# Mutating a minibinder against a UspA domain protein

The surface this binder covers is an exposed β-strand edge, flanked by helices and leading into the target's C-terminal tail. The target is a UspA domain-containing protein from Candidatus Methanosuratincola, and the binder is a 65-residue minibinder. All structures and binding effects here are a model's computed estimates, presumably reasonable but not measured.

Target sequence: MISRILVIADGSPVSEQALIEAIHIAKIFNSTIIGIHPMPRQDPVQVKAGREIIERYEGIVKGAGLNFEWLFVEDKPGPAAVKVAERRDVDLIVVGSLGEGGIKRTLIPSAVEYIVKNAGCDVYVVKKKEPLF

Starting binder: MRRRGKKRRLVRIIFKREGEEEYSEVEVFILARDDEEFERKLERFLNIIRSRSGVAYIEYSIYDL

Predicted structure:
Amino acid sequence: MISRILVIADGSPVSEQALIEAIHIAKIFNSTIIGIHPMPRQDPVQVKAGREIIERYEGIVKGAGLNFEWLFVEDKPGPAAVKVAERRDVDLIVVGSLGEGGIKRTLIPSAVEYIVKNAGCDVYVVKKKEPLF
Amino acid sequence: MRRRGKKRRLVRIIFKREGEEEYSEVEVFILARDDEEFERKLERFLNIIRSRSGVAYIEYSIYDL
């Protein structure tokens, strides 16, 4: 049973792709979608941008006829997701991956890597489509 | 939530819809106490993928972490 699904709402194409996948899953199980907007620092520009992102995502979720909840979280994306997932008894975290070729990786953990290492629930990672050849 | 005594495995799922030339990929990190729970969760995620319209091919691999 997947009753609560967490997504990150940061406005990127990757996070929108994750939301679309979460909606698909939620329709199967009649899940509640919990969307978090991480905002490590509050300033007027980020607050306004955050509201616009949430309005867009809310429109998509409402069109699907699903229950949803939005949370502003004062933290980095990875820690925000893990913390909310624990507090709200989230069953599944759905995230998109930036695993595009040619990107040089540092040792600094990405949000996805942090979530996989620290979450107490299953993590579903949507990858960008790639030609096999 | 009791992550102690639980094991996380990566399942890489590759699938193709009829009429598409590109494959799609999902990675699921499944947290389970034992093989029975893992197998139930794996089947659930495979069924999620199968429920997408037009899925004609599914392949998956399991990696212990």

The binder's second strand pairs with target V123, V125 and K127, while its helix lies against target H24, I25, F29 and Y124. Every mutation is in the binder, and each mutant is compared with the parent, the best design so far.

## R2K

Binder R2, in the N-terminal loop, has no steady target contact. How would R2K change the binder's engagement with the target?

Prediction: It leaves engagement about unchanged.

The lysine forms a salt bridge with target D89, but an exposed charge pair on a loop may be worth little. The parent stays.

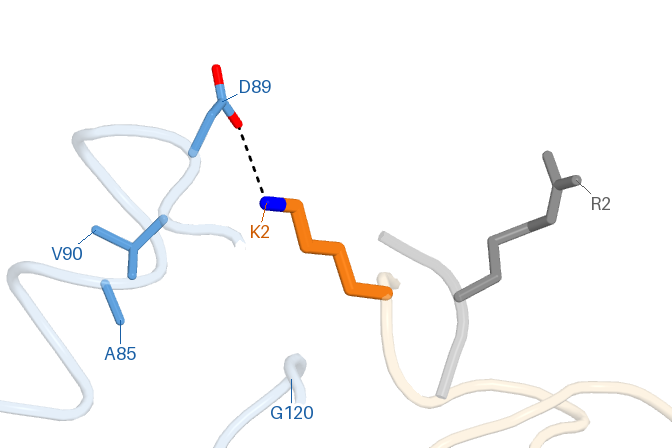
R2K near target A85, D89, V90 and G120, with the old side chain gray, the new one orange and the target's residues blue. Each close-up shows one of several predicted models, with close polar atoms joined by dashes; the text counts only contacts that most of the models share.

## Y23N, E25P and S51A

Binder Y23 rests on target L132, strand residue E25 pairs with the backbone of target K127, and helix residue S51 hydrogen-bonds to target H24. Do Y23N, E25P and S51A damage the interface?

Prediction: No, binding likely holds.

N23 makes a backbone hydrogen bond with target E130. P25 keeps the strand pairing, presumably through its carbonyl, and lies along target K127 to E130. A51 gives up the hydrogen bond and grazes target I28. Gains and losses may cancel, and none of these mutations is kept.

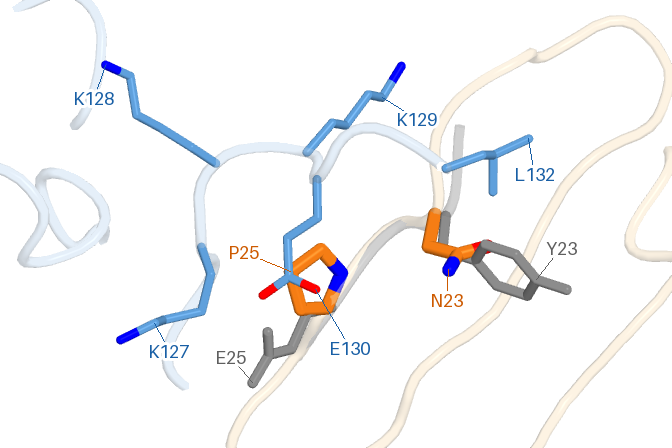
E25P and Y23N beside target K127, K128, K129, E130 and L132.

## V26I, F45W and I48V

Binder V26 sits against target Y124, and F45 against target L92, D122 and Y124. Binder I48 contacts target I25 and F29 and hydrogen-bonds through backbone to H24. Are V26I, F45W and I48V together beneficial, detrimental or neutral?

Prediction: Detrimental.

I26 still meets target Y124. W45 trades target D122 for I2 and I25, while V48 loses target H24 and I25, lying against I28 and F29. Two larger side chains around Y124 may crowd the interface, though no single mutation can be blamed. The parent stays.

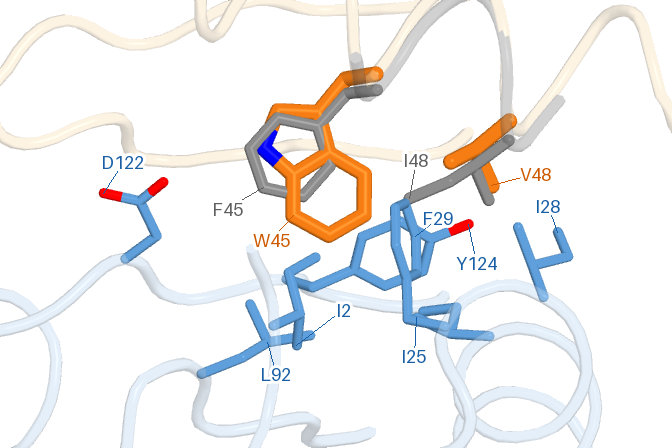
I48V and F45W among target I2, I25, I28, F29, L92, D122 and Y124.

## R8Y, E25Y and R44V

Binder R8, on the first strand, hydrogen-bonds to the backbone of target V116, A119 and C121. Binder E25 pairs with target K127, and R44 lies on target I2 and F29. Will the target be bound less tightly after R8Y, E25Y and R44V?

Prediction: No, about equally tightly.

Y8 keeps the bonds to target A119 and C121 and leans on V116. Y25 touches target K127 without the backbone bond, V44 retains only target F29, and binder L31 gains target C121. These positions seem forgiving, and the parent stays.

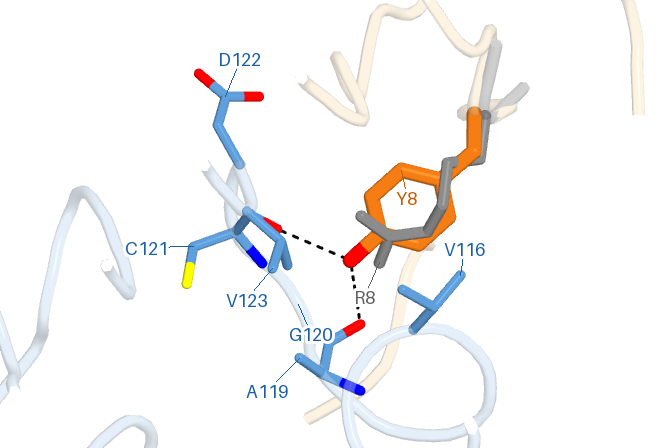
R8Y beside target V116, A119, G120 and C121.

## I30A

Binder I30, on the pairing strand, only brushes target D122. Weaker or stronger: the binder with I30A?

Prediction: Neither.

Alanine brushes the same residue, so the larger side chain probably adds little to the interface. The mutation is not kept.

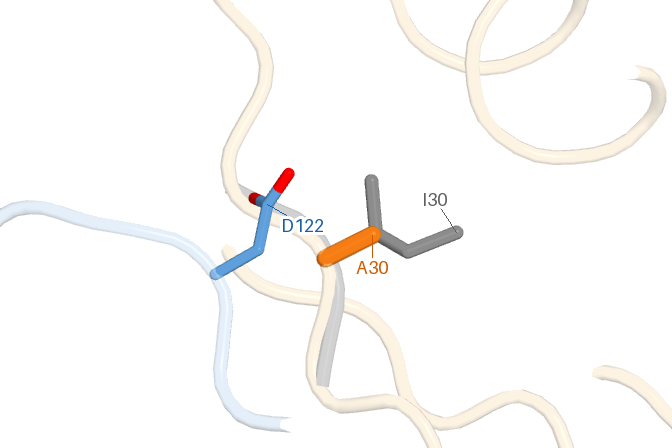
I30A near target D122.

## R8V

Binder R8 donates hydrogen bonds to the backbone of target V116, A119 and C121, which a valine side chain cannot do. Would R8V hurt how the binder sticks?

Prediction: No, likely no real effect.

V8 has no steady target contact, while binder L31 again picks up target C121. The arginine's bonds may barely repay the cost of displacing water. The parent stays.

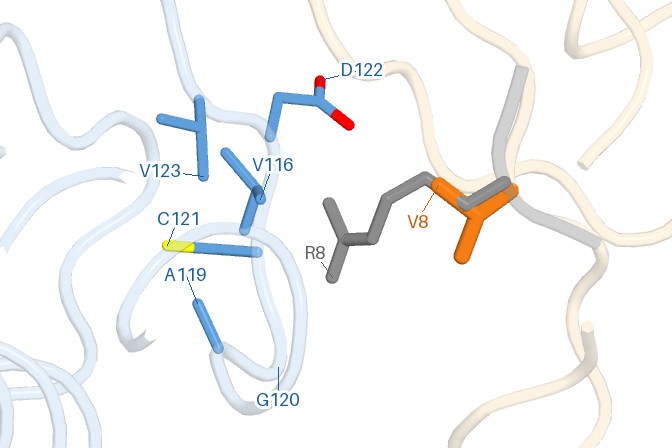
R8V near target V116, A119, C121 and V123.

## R2K, E22Y and R52K

Among the binder's loop residues, R2 has no steady contact, E22 grazes target K129 and E130, and R52 touches target H24 and forms a salt bridge with target E21. How would R2K, E22Y and R52K change engagement?

Prediction: They strengthen it.

Y22 settles against target E130 and P131, K52 keeps the arginine's contacts, and K2 finds no steady partner. An aromatic ring against the tail, replacing an acid near E130, is a plausible reason. R2K alone was neutral, but neither of the other mutations is isolated. All three carry forward into the new parent.

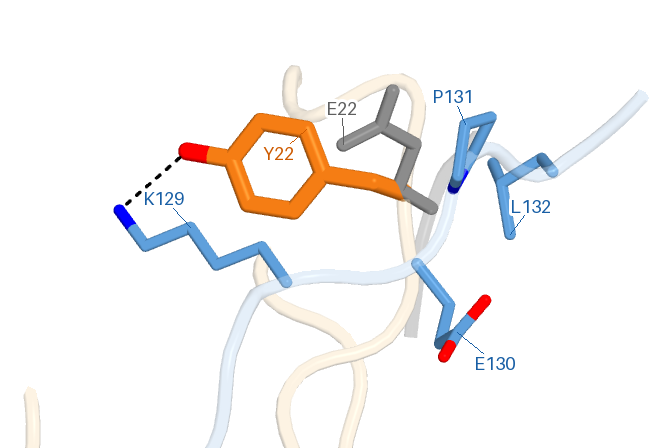
E22Y beside target K129, E130, P131 and L132.

## Y57I

Binder Y57, on the third strand, has no steady contact with the target. Does Y57I damage the interface?

Prediction: No, it likely benefits binding.

I57 makes no steady contact either, although binder R8 now also rests on target V116. The contacts do not really explain the gain. Isoleucine favors β-strands and may steady the binder's own sheet. This mutant becomes the parent.

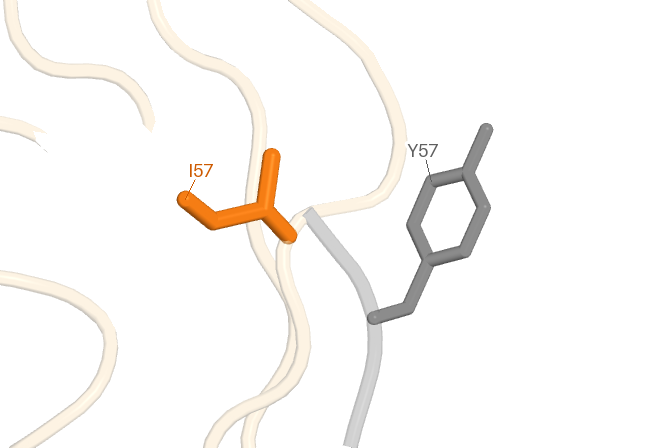
Y57I, with no target residue close enough to be drawn.

## G19D, E21D and R44M

Binder G19 is clear of the target, and binder E21 grazes target P131. In this parent, R44 lies on target I2 and F29 and forms a salt bridge with D122. Which label fits G19D, E21D and R44M: beneficial, detrimental or neutral?

Prediction: Neutral.

D19 stays clear, and D21 makes a backbone hydrogen bond with target L132. M44 loses the salt bridge but keeps both nonpolar contacts, which may be enough here. The parent stays.

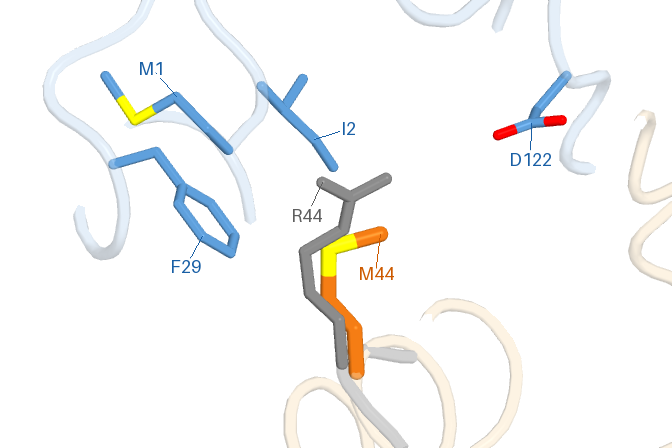
R44M among target M1, I2, F29 and D122.

## I30V

Binder I30 still makes only glancing contact with target D122. Will the target be bound less tightly after I30V?

Prediction: No, about equally tightly.

Valine makes the same light contact, and binder R8 stops leaning on target V116. As with alanine, size seems to matter little here. The mutation is not kept.

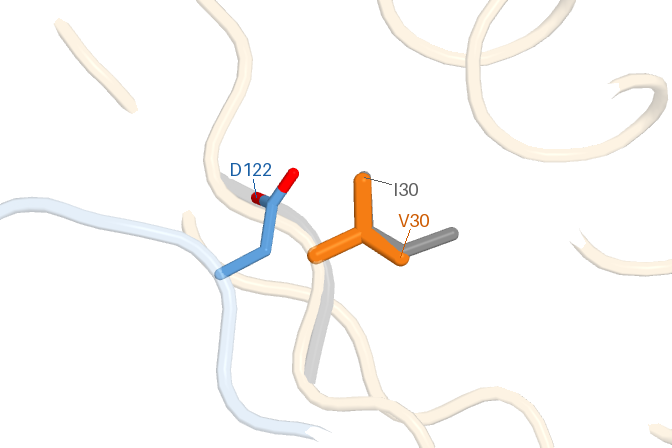
I30V near target D122.

## G19D, E21D and I30V

Binder G19 has no steady partner, while binder E21 and I30 skim target P131 and D122, respectively. Is the binder weaker or stronger with G19D, E21D and I30V?

Prediction: Neither.

Neither aspartate holds a steady contact, and V30 skims target D122. The backbone bond seen earlier from D21 does not recur, suggesting it is marginal. The parent stays.

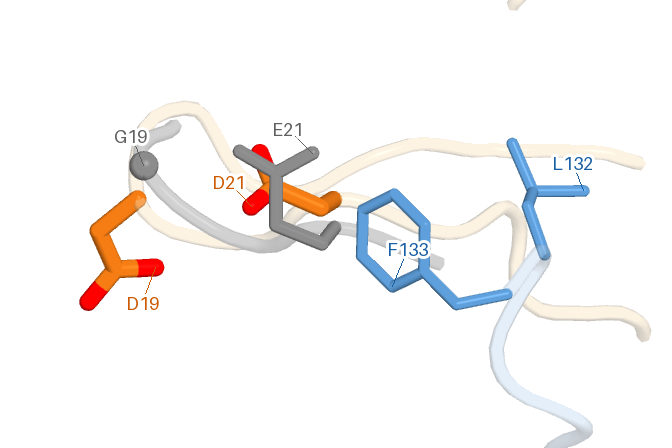
E21D and G19D near target L132 and F133.

## S24R, R44Q and I48V

Binder S24 grazes target K129, and R44 contacts target I2, F29 and D122. Binder I48 sits against target I25, I28 and F29, with a backbone hydrogen bond to H24. Would S24R, R44Q and I48V hurt binding?

Prediction: No, likely no real effect.

R24 has no steady contact, Q44 loses only the salt bridge, and V48 keeps the isoleucine's partners. Binder K2 gains target G120, and binder F45 gains target I2. Valine can apparently serve at 48, which shifts suspicion for the earlier loss toward V26I or F45W. The parent stays.

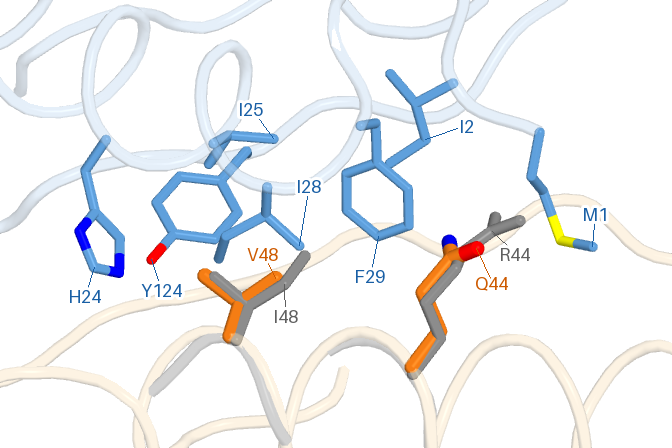
I48V and R44Q among target I2, H24, I25, I28, F29 and Y124.

## V26L

Binder V26, within the pairing strand, sits against target Y124. How would V26L change engagement?

Prediction: It weakens engagement.

Leucine reaches target V126 as well as Y124, and binder Y22 gains target E130, but binder E25 loses its backbone bond to target K127. That bond was also lost in a neutral mutant, so it is unlikely to be the whole explanation. Both larger residues tried at 26 appear in poorer mutants, suggesting a space sized for valine. The parent stays.

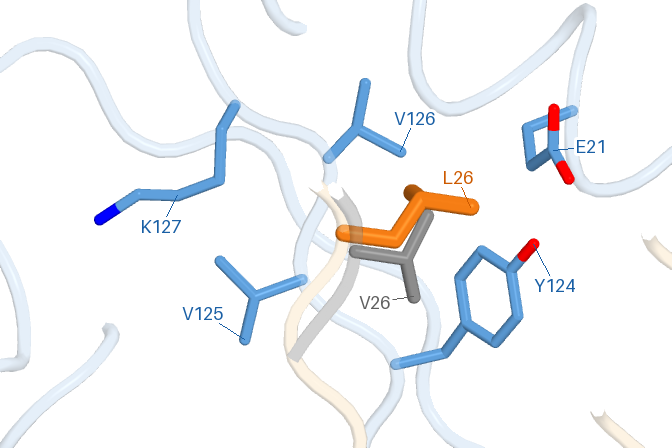
V26L beside target E21, Y124, V125, V126 and K127.

## E21D

Binder E21, in a loop, lightly touches target P131. Does E21D on its own damage the interface?

Prediction: No, binding likely holds.

The shorter acid grazes target L132 instead, probably swapping one marginal contact for another. It is not kept.

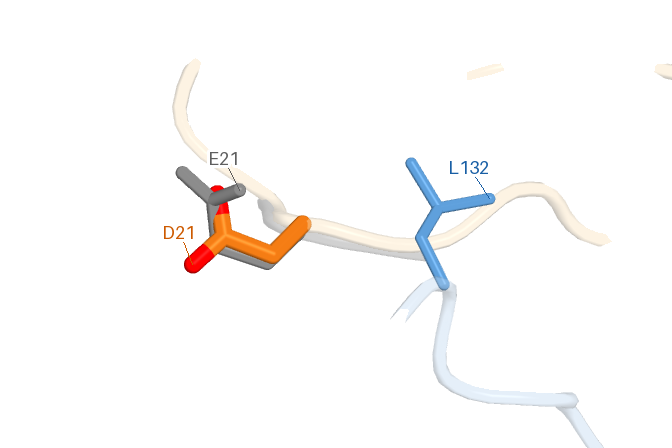
E21D near target L132.

## Y23F, S24D and F29L

Binder Y23 rests on target L132, and S24 grazes target K129. Binder F29 covers target V116, V123 and V125 and pairs with the V123 backbone. Are Y23F, S24D and F29L beneficial, detrimental or neutral?

Prediction: Neutral.

F23 keeps target L132, D24 lies against target K129, and L29 loses only target V125. Binder R8 gives up packing on target V116 and its bond to C121, and takes over from binder R3 in bonding to the target K117 backbone. Leucine probably covers enough of the nonpolar patch. The parent stays.

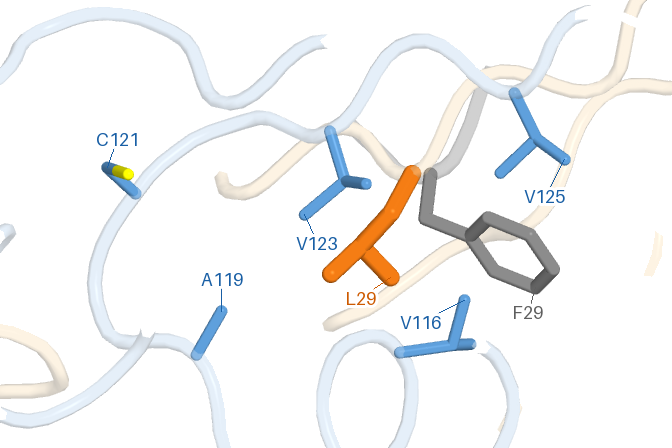
F29L against target V116, A119, C121, V123 and V125.

## R44M

Binder R44 lays its chain on target I2 and F29 and pairs its charge with D122. Will the target be bound less tightly after R44M alone?

Prediction: No, about equally tightly.

Methionine gives up the salt bridge and contacts target M1, I2 and F29. Every variant tried here keeps target F29, and the charge appears optional. The mutation is not kept.

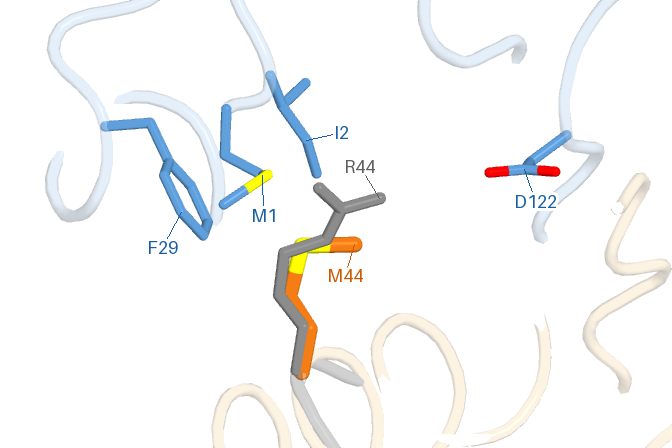
R44M beside target M1, I2, F29 and D122.

## K2Y, E25Y and I49L

Binder K2 grazes target G120, E25 pairs with and rests on target K127, and helix residue I49 skims target Y124. Weaker or stronger: the binder with K2Y, E25Y and I49L?

Prediction: Weaker.

Y2 has no steady contact, Y25 touches target K127 without the backbone bond, and L49 still skims target Y124. The binder's N-terminus rearranges: its M1 meets target K117, R3 moves its bond from target K117 to N118, and R4 forms a salt bridge with target E86. E25Y was tolerated in another combination, so the cause is unresolved. The parent stays.

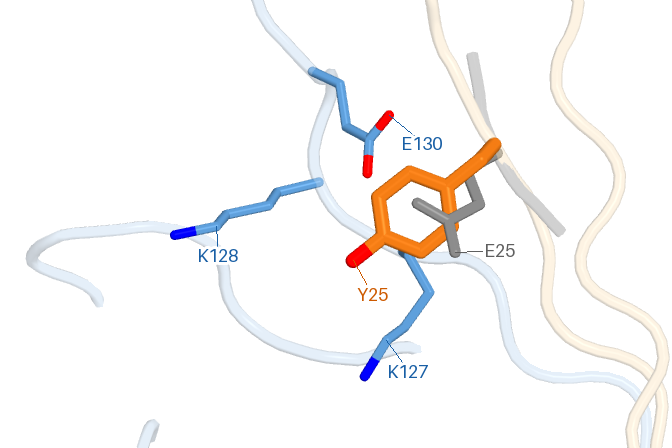
E25Y near target K127, K128 and E130.

## F45Y

Binder F45 extends from the helix onto target L92, D122 and Y124. Would F45Y hurt how the binder sticks?

Prediction: No, likely no real effect.

Tyrosine keeps those contacts and adds a hydrogen bond to target D122, which may merely replace bonds to water. It is not kept.

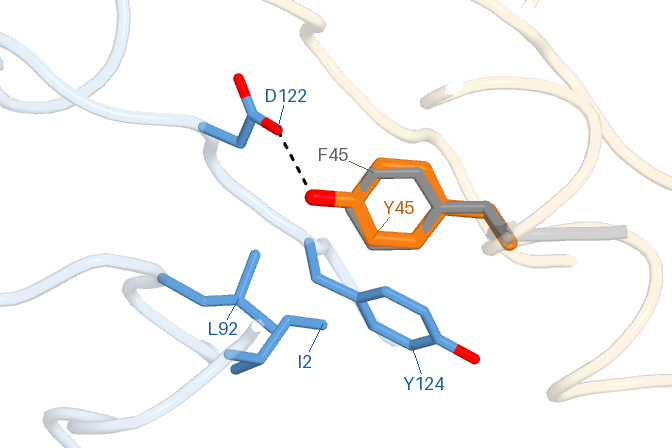
F45Y among target I2, L92, D122 and Y124.

## What this target wants from a binder

The best design carries R2K, E22Y, R52K and Y57I. It is predicted to bind better than the start, with a confidently modelled interface.

Final binder: MKRRGKKRRLVRIIFKREGEEYYSEVEVFILARDDEEFERKLERFLNIIRSKSGVAIIEYSIYDL

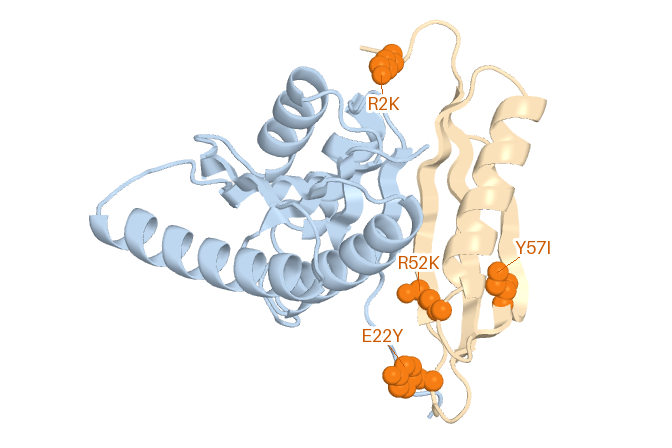
The final complex, with the target pale blue, the binder pale orange and the side chains that differ from the start shown as orange spheres.

The predictions favor a strand that extends the target's sheet, with binder positions 25, 27 and 29 pairing with target K127, V125 and V123. Binder E27 and K41 add salt bridges to target K127 and D122, though neither was varied.

At the nonpolar center, they favor valine at binder 26 and phenylalanine or tyrosine at 45, both against target Y124. Phenylalanine or leucine suits binder 29, over target V116 and V123, and isoleucine or valine suits binder 48, against target I25, I28 and F29.

At the edges, the favored design has a positive charge at binder 52 beside target E21, and tyrosine at 22 along the tail, where it finally rests on target K129. Those two substitutions were only tried together. Isoleucine at binder 57 is predicted to help without any steady target contact.

Binder positions 8, 21, 30 and 44 look tolerant. The predictions argue against extra bulk at 26, and for caution with F45W or the combination of K2Y, E25Y and I49L. They also suggest that an added hydrogen bond or salt bridge does not by itself make a better design.